Interviewer: The starting design is a nanobody against a STAS/SEC14 domain-containing protein from Alteromonadaceae.

The target sequence is: MKIFSNPNAKLKSKYGQYQIAVLGSIVGVSAEGMADAAAIERYARDMMDVINSFDGDRWAFLGFLHGSALLTKAGEAELQRSIEWRAKHGMKLGALVIGDTTVQPIVRAQFQRIYDKAGLELGIFTNEEDAIEWLNEKGFES

The starting nanobody is: DVQLQASGGGSVQAGGSLRLSCVASQNISDLQAMGWYRQVPGSQRERVALIPKEALIYAGSVEGRFTISRDNAKNSIYLQMNNLKPEDSAVYYCYAKAGRSYWGQGTQVTVSS

Structure prediction before any mutation:
């Protein structure tokens, strides 16, 4: 994942569940093992701090979901609140890179519900290059 | 209100280095973020580097060549700019976030071929 190649230019979770990096107008997150509301709340707070550092900039989300990305019902609700907040704070659309996982259709449905309710466009991809090309077509660059 | 004083700009040949400095009027450990934006006439202002808390944020076009740093004792941030390219030529603005955005006057960086 090229967006995370600079070890000093990313925010890492204390528990190793996620990392956040910003490159150009793209905010990237690599995540694994975040299913419940508590994990999502910690992640959402770090995202809020990063996004609040901007001068009202428009940005696109690039998510890399590793392992099982399936959320509990409470985790989905917490992520919903976070993404609705992000939509009000410069987020314009999202791209998710989902690896080869047996739960992909369920995870796809969870994230599509979240983005639909937040009024944001979502693209789902199996590799970084296609996701970045799509974001470039939408006017967002690394 | 946060007042910011930037310095360190100038002219340099491609491949050269410059170090920008910015002094804040209040304790920078109390700010949500500090950093640098840059602007070429006729273009939108571009985020170059930020320190929101413990993580660093860089523009993709400058990754690996620029290093942002903070000195809380001097109430200052710095931008070390190495391997400068002509496309880095711009007015560089010191930036702080504390509820709202605050800007320095800007310092010109000019990189000749």
């Amino acid at each position: 994942m090229k967006i995370f190649s600079n070890p000093n230019a990313k925010l890492k979770s204390k528990y190793g569940q996620y990392q956040i990096a910003v490159l150009g107008s793209i905010v990237g997150v690599s995540a694994e093992g975040m299913a419940d509301a508590a994990a999502i709340e910690r992640y959402a707070r770090d995202m809020m701090d990063v996004i609040n550092s901007f001068d009202g900039d428009r940005w696109a989300f690039l998510g890399f979901l590793h392992g099982s990305a399936l959320l509990t019902k409470a985790g989905e609700a917490e992520l919903q609140r976070s993404i609705e907040w992000r939509a009000k704070h410069g987020m314009k659309l999202g791209a998710l890179v989902i690896g080869d996982t047996t739960v992909q259709p369920i995870v796809r449905a969870q994230f599509q519900r979240i983005y639909d309710k937040a009024g944001l466009e979502l693209g789902i991809f199996t590799n970084e290059e296609d996701a970045i090309e799509w974001l470039n077509e939408k006017g967002f660059e690394s | 209100d946060v007042q910011l004083q930037a310095s360190g700009g100038g002219s340099v040949q491609a491949g050269g280095s410059l170090r920008l400095s910015c002094v804040a009027s209040q304790n920078i450990s109390d700010l949500q973020a500090m950093g640098w934006y840059r602007q070429v006439p006729g273009s939108q202002r571009e985020r170059v580097a930020l320190i929101p808390k413990e993580a660093l944020i860089y523009a993709g076009s400058v990754e690996g060549r620029f290093t942002i740093s903070r000195d809380n004792a001097k109430n200052s941030i710095y931008l070390q700019m190495n391997n400068l390219k002509p496309e880095d030529s711009a007015v560089y603005y010191c930036y702080a976030k504390a509820g709202r955005s605050y800007w320095g006057q800007g310092t010109q960086v000019t990189v000749s071929s």

With each chain numbered sequentially, not by an antibody scheme, how does the binder sit?

Designer: It gathers around target residues S53 to D57, where a helix runs into a loop. The binder's A33, L50 and P52 rest against S53, while its Y37, Y95 and K97 hydrogen-bond to the target backbone. Framework residue R47 forms a salt bridge with target D57, and CDR2 extends to target N8, L11 and V22. All structures and effects here are computed by a prediction model, not measured.

Interviewer: That design is our first reference. What does S101->G do?

Designer: S101, in CDR3, hydrogen-bonds to target D55. The mutant is predicted to bind far more weakly and has no reliable pose. Glycine removes the bonding hydroxyl and may also loosen the loop.

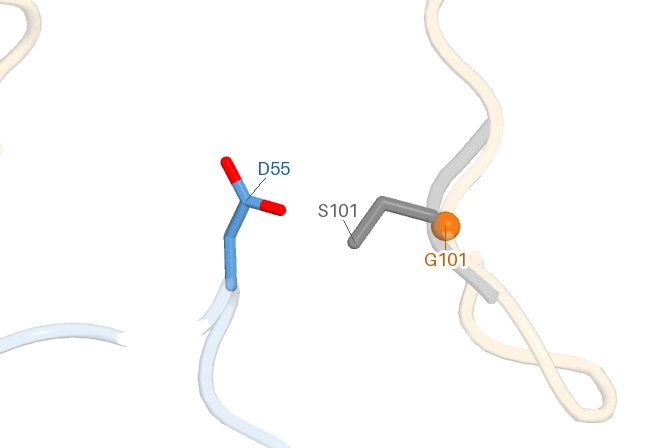
S101->G is overlaid on the reference pose beside target D55, with the old side chain gray, the new one orange and target residues blue. These views use one predicted model apiece and draw its polar contacts as dashes; the text follows the consensus of the predictions, so the two can differ.

Interviewer: And A33->P, in CDR1?

Designer: The alanine lies against target S53. This mutant comes out far behind in the prediction, with no dependable placement. Proline's ring may distort the backbone at a close-fitting spot.

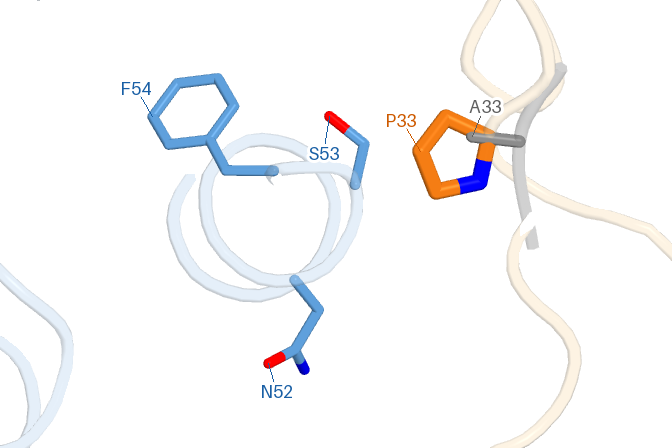
A33->P is overlaid on the reference pose near target N52, S53 and F54.

Interviewer: What about L56->D?

Designer: L56, in CDR2, leans on target N8. With aspartate, the nanobody is predicted to bind much more weakly, and its position becomes uncertain. A short, charged side chain probably cannot reproduce leucine's fit.

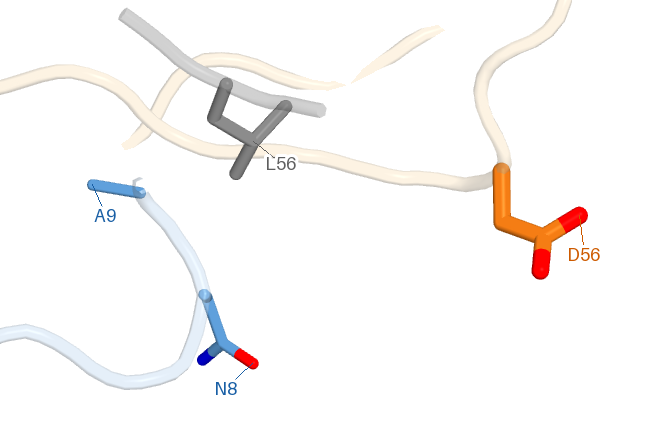
L56->D appears on the reference pose with target N8 and A9.

Interviewer: And L56->S?

Designer: It replaces the same contact with target N8, and it too falls far behind in the prediction. No clear pose emerges. Serine is neutral, so charge alone is unlikely to explain both losses.

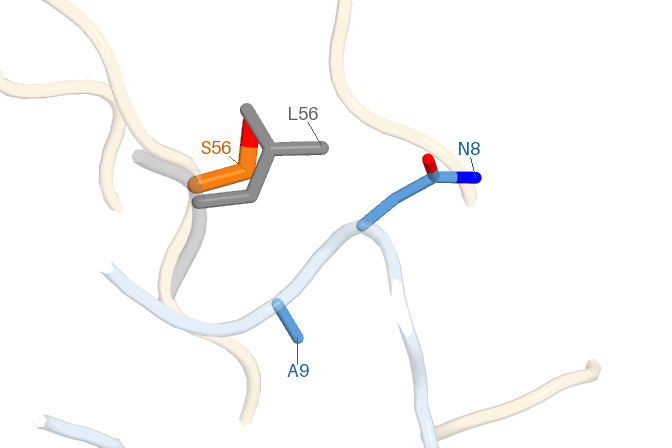
L56->S appears on the reference pose with target N8 and A9.

Interviewer: How does P52->N fare?

Designer: This CDR2 proline sits against target S53. The mutant is predicted to bind more tightly and becomes the reference. The asparagine only grazes target D49, V50 and S53, but binder L56 gains a backbone-to-backbone hydrogen bond with target N8. Removing proline's constraint may let the loop settle better.

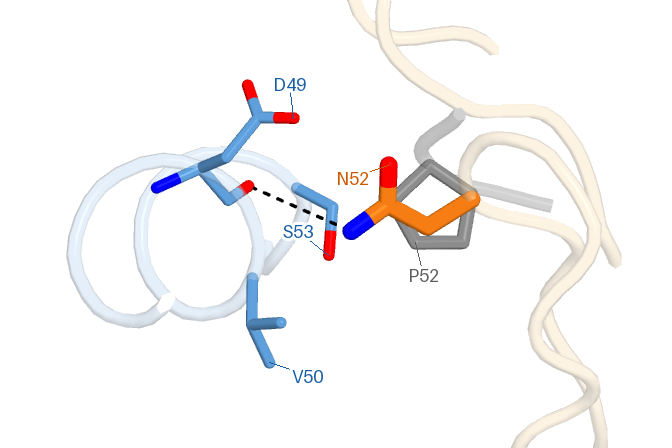
P52->N is shown beside target D49, V50 and S53.

Interviewer: On that reference, what does L50->M do?

Designer: L50, in CDR2, nestles against target S53 and F54. Methionine comes out far behind in the prediction, without a trustworthy pose. Both residues are hydrophobic, so leucine's compact, branched shape may be what matters.

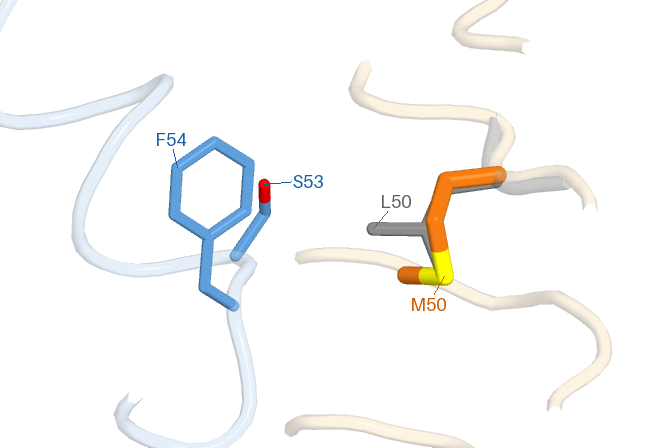
L50->M is overlaid on the reference pose against target S53 and F54.

Interviewer: And K97->Y, in CDR3?

Designer: In the reference, the lysine hydrogen-bonds to the backbone of target F54. The mutant is predicted to bind far more weakly and cannot be placed reliably. A rigid ring probably cannot reach that backbone as flexible lysine does.

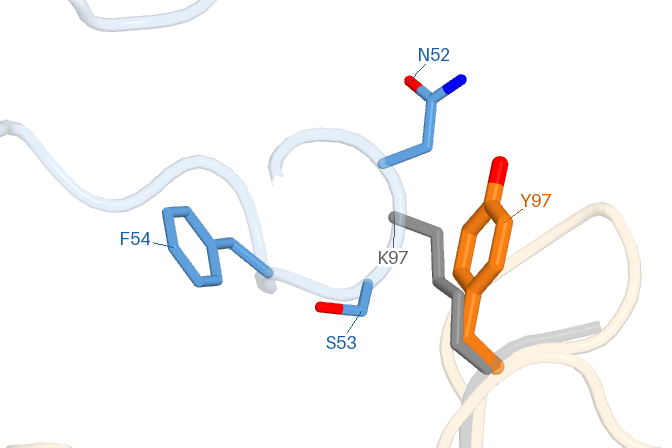
K97->Y appears on the reference pose near target N52, S53 and F54.

Interviewer: What happens with Y58->N?

Designer: Y58, in CDR2, shares a backbone-to-backbone hydrogen bond with target G24. The prediction puts this mutant far behind, its pose uncertain. Asparagine keeps the same backbone atoms, so that contact doesn't explain the loss.

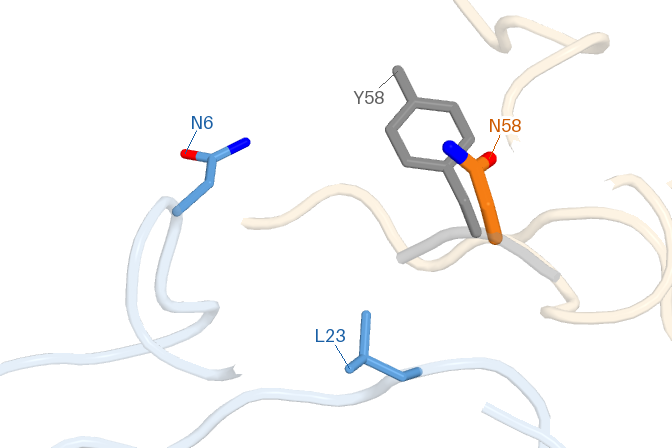
Y58->N is shown with target N6 and L23.

Interviewer: What about Y95->S?

Designer: This CDR3 tyrosine hydrogen-bonds to the backbone of target S53, F54 and D55, and also presses against D55. The serine mutant is predicted to bind much more weakly, with no settled pose. Serine has a hydroxyl too, but is probably too short to bring it to the target.

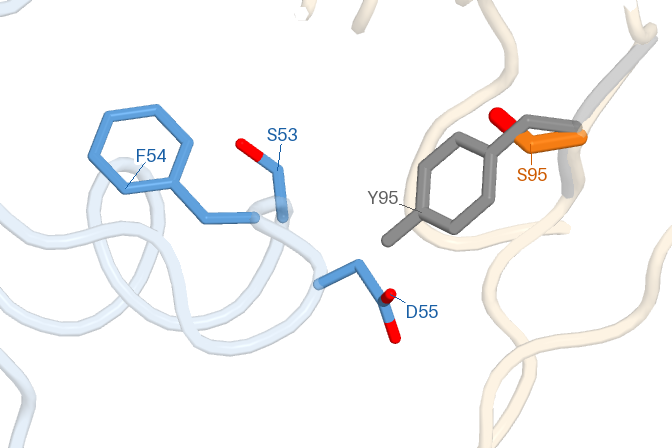
Y95->S is overlaid on the reference pose by target S53, F54 and D55.

Interviewer: And Q32->L, in CDR1?

Designer: The glutamine just brushes target N52. Leucine comes out far behind in the prediction. It lies against that asparagine, and binder K97 gains a salt bridge with target D55, but the pose shifts. Binder Y37 loses its hydrogen bonds to target D55 and D57 and its packing against D55, which probably outweighs the gains.

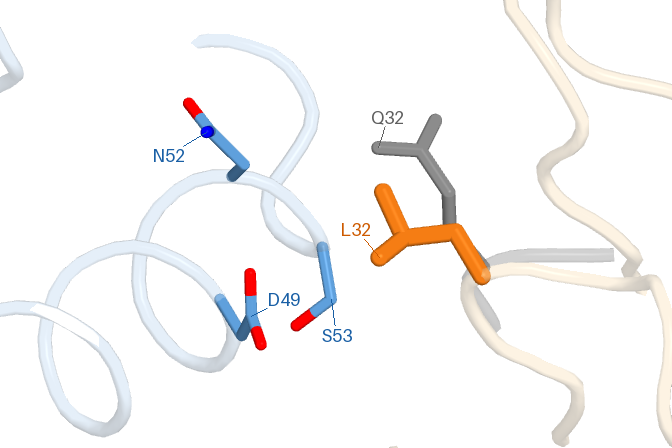
Q32->L is shown near target D49, N52 and S53.

Interviewer: How about L56->I?

Designer: The leucine now both touches target N8 and shares a backbone hydrogen bond with it. The mutant is predicted to bind far more weakly and lacks a convincing pose. Taken with aspartate and serine, this suggests that leucine's particular shape or backbone preference matters beyond hydrophobicity.

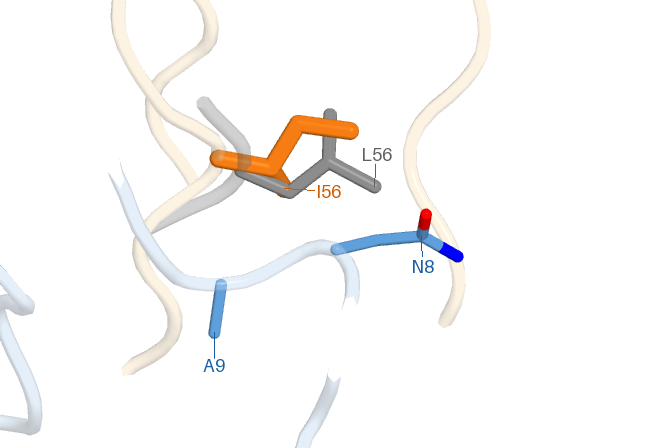
L56->I appears on the reference pose with target N8 and A9.

Interviewer: What does E54->M do?

Designer: Binder E54, in CDR2, has no consistent contact with the target. The mutant comes out ahead in the prediction and becomes the reference, keeping P52->N. Methionine settles against target L11, D49 and V50, while binder A55 gains contacts with target A9 and K10. A nonpolar chain likely suits the leucine and valine, and removing a negative charge near the aspartate may help.

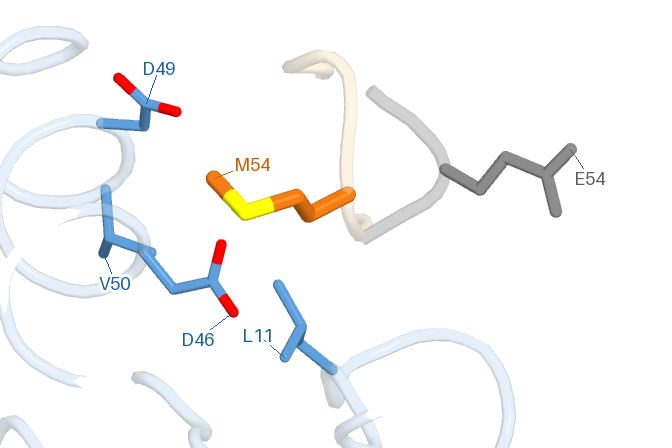
E54->M is shown among target L11, D46, D49 and V50.

Interviewer: And next door, A55->G?

Designer: The alanine rests on target A9 and K10. With glycine, the nanobody is predicted to bind far more tightly, so this edit joins the reference. Glycine only skims target L11, but its neighbours rearrange. Binder K53 gains packing and a salt bridge with target D49, and binder M54 gains a backbone-to-backbone hydrogen bond with target K12. Meanwhile M54 leaves target D49, and binder L56 loses its bond and packing with target N8. Glycine's small size and backbone freedom probably allow this trade.

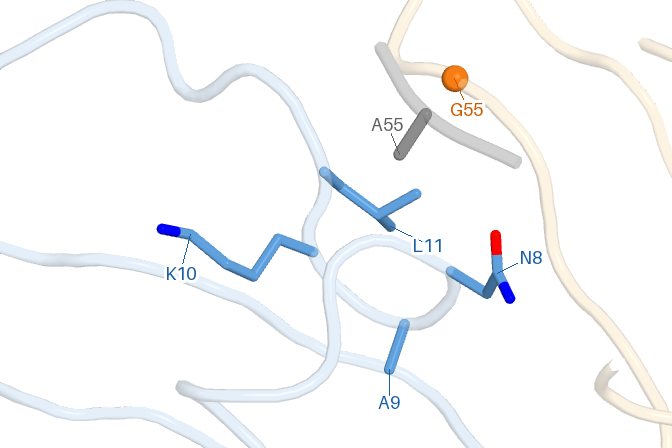
A55->G is shown beside target N8, A9, K10 and L11.

Interviewer: What about A33->Y?

Designer: The alanine still lies against target S53. Tyrosine lands far behind in the prediction, with no credible pose. Its ring probably lacks room, which fits the proline result if this spot needs something small and undistorted.

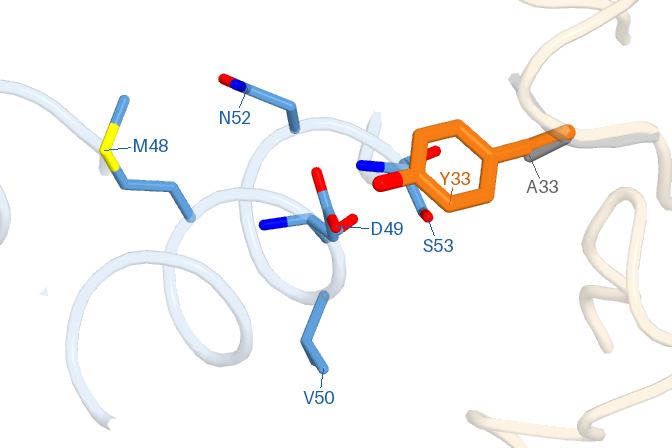
A33->Y is overlaid on the reference pose near target D49, N52 and S53.

Interviewer: And Y58->R?

Designer: The tyrosine now touches target N8 and keeps its backbone bond with target G24. The arginine mutant is predicted to bind much more weakly, and its placement is unclear. A flexible, charged chain may not fill the space as tyrosine does.

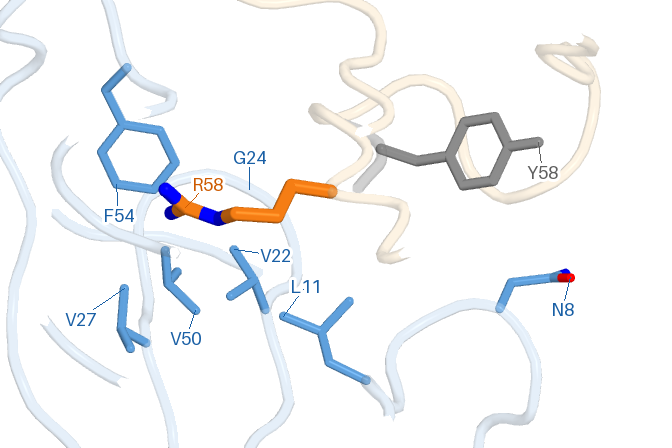
Y58->R appears on the reference pose near target N8, V22, G24 and F54.

Interviewer: What does Y58->F do?

Designer: It removes only the hydroxyl from that tyrosine beside target N8 and G24. The mutant comes out far behind in the prediction, again without a reliable pose. A ring alone seems insufficient, though the contacts don't reveal why the hydroxyl matters.

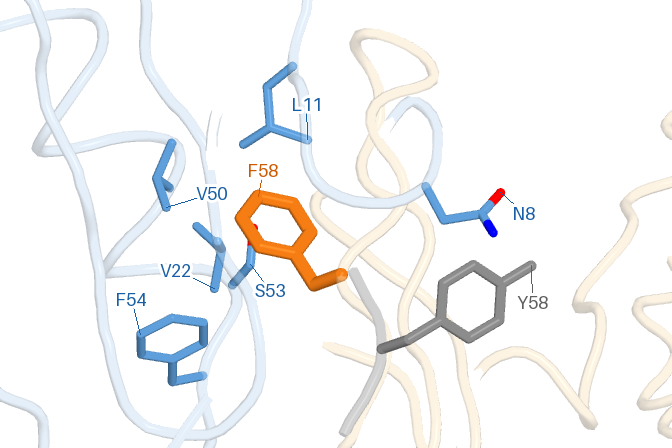
Y58->F appears on the reference pose near target N8, V22, S53 and F54.

Interviewer: Which design is best overall?

Designer: The one carrying P52->N, E54->M and A55->G. It is predicted to bind far more tightly than the start, with a confidently modelled interface.

Its sequence is: DVQLQASGGGSVQAGGSLRLSCVASQNISDLQAMGWYRQVPGSQRERVALINKMGLIYAGSVEGRFTISRDNAKNSIYLQMNNLKPEDSAVYYCYAKAGRSYWGQGTQVTVSS

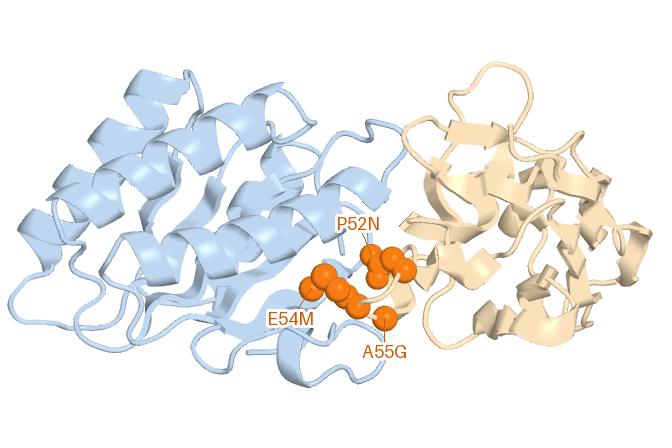
The whole final complex shows the target in pale blue and the binder in pale orange, with side chains that differ from the start as orange spheres.

Interviewer: So what does this target want from a binder?

Designer: The predictions favor a polar network around target S53 to D57. Binder Y37, Y95 and K97 reach its backbone, S101 offers a hydroxyl to target D55, and R47 pairs with target D57. Beside them, the binder's small A33, branched L50 and aromatic W103 supply packing. Y37, R47 and W103 are never edited, so their roles rest on modelled contacts alone.

In CDR2, the predictions favor asparagine at 52, which ends up hydrogen-bonded to target S53, a nonpolar methionine at 54 against target L11 and V50, and glycine at 55, which appears to let binder K53 reach target D49. They also favor keeping leucine at 56, though it is only varied before the loop rearranges, and tyrosine at 58.

They argue against shortening the binder's side chains at 95 and 101, putting a ring at 33 or 97, and gaining a contact at 32 at the expense of Y37. Even conservative swaps at 50, 56 and 58 are predicted to bind far more weakly, so similar chemistry seems a poor substitute for exact fit.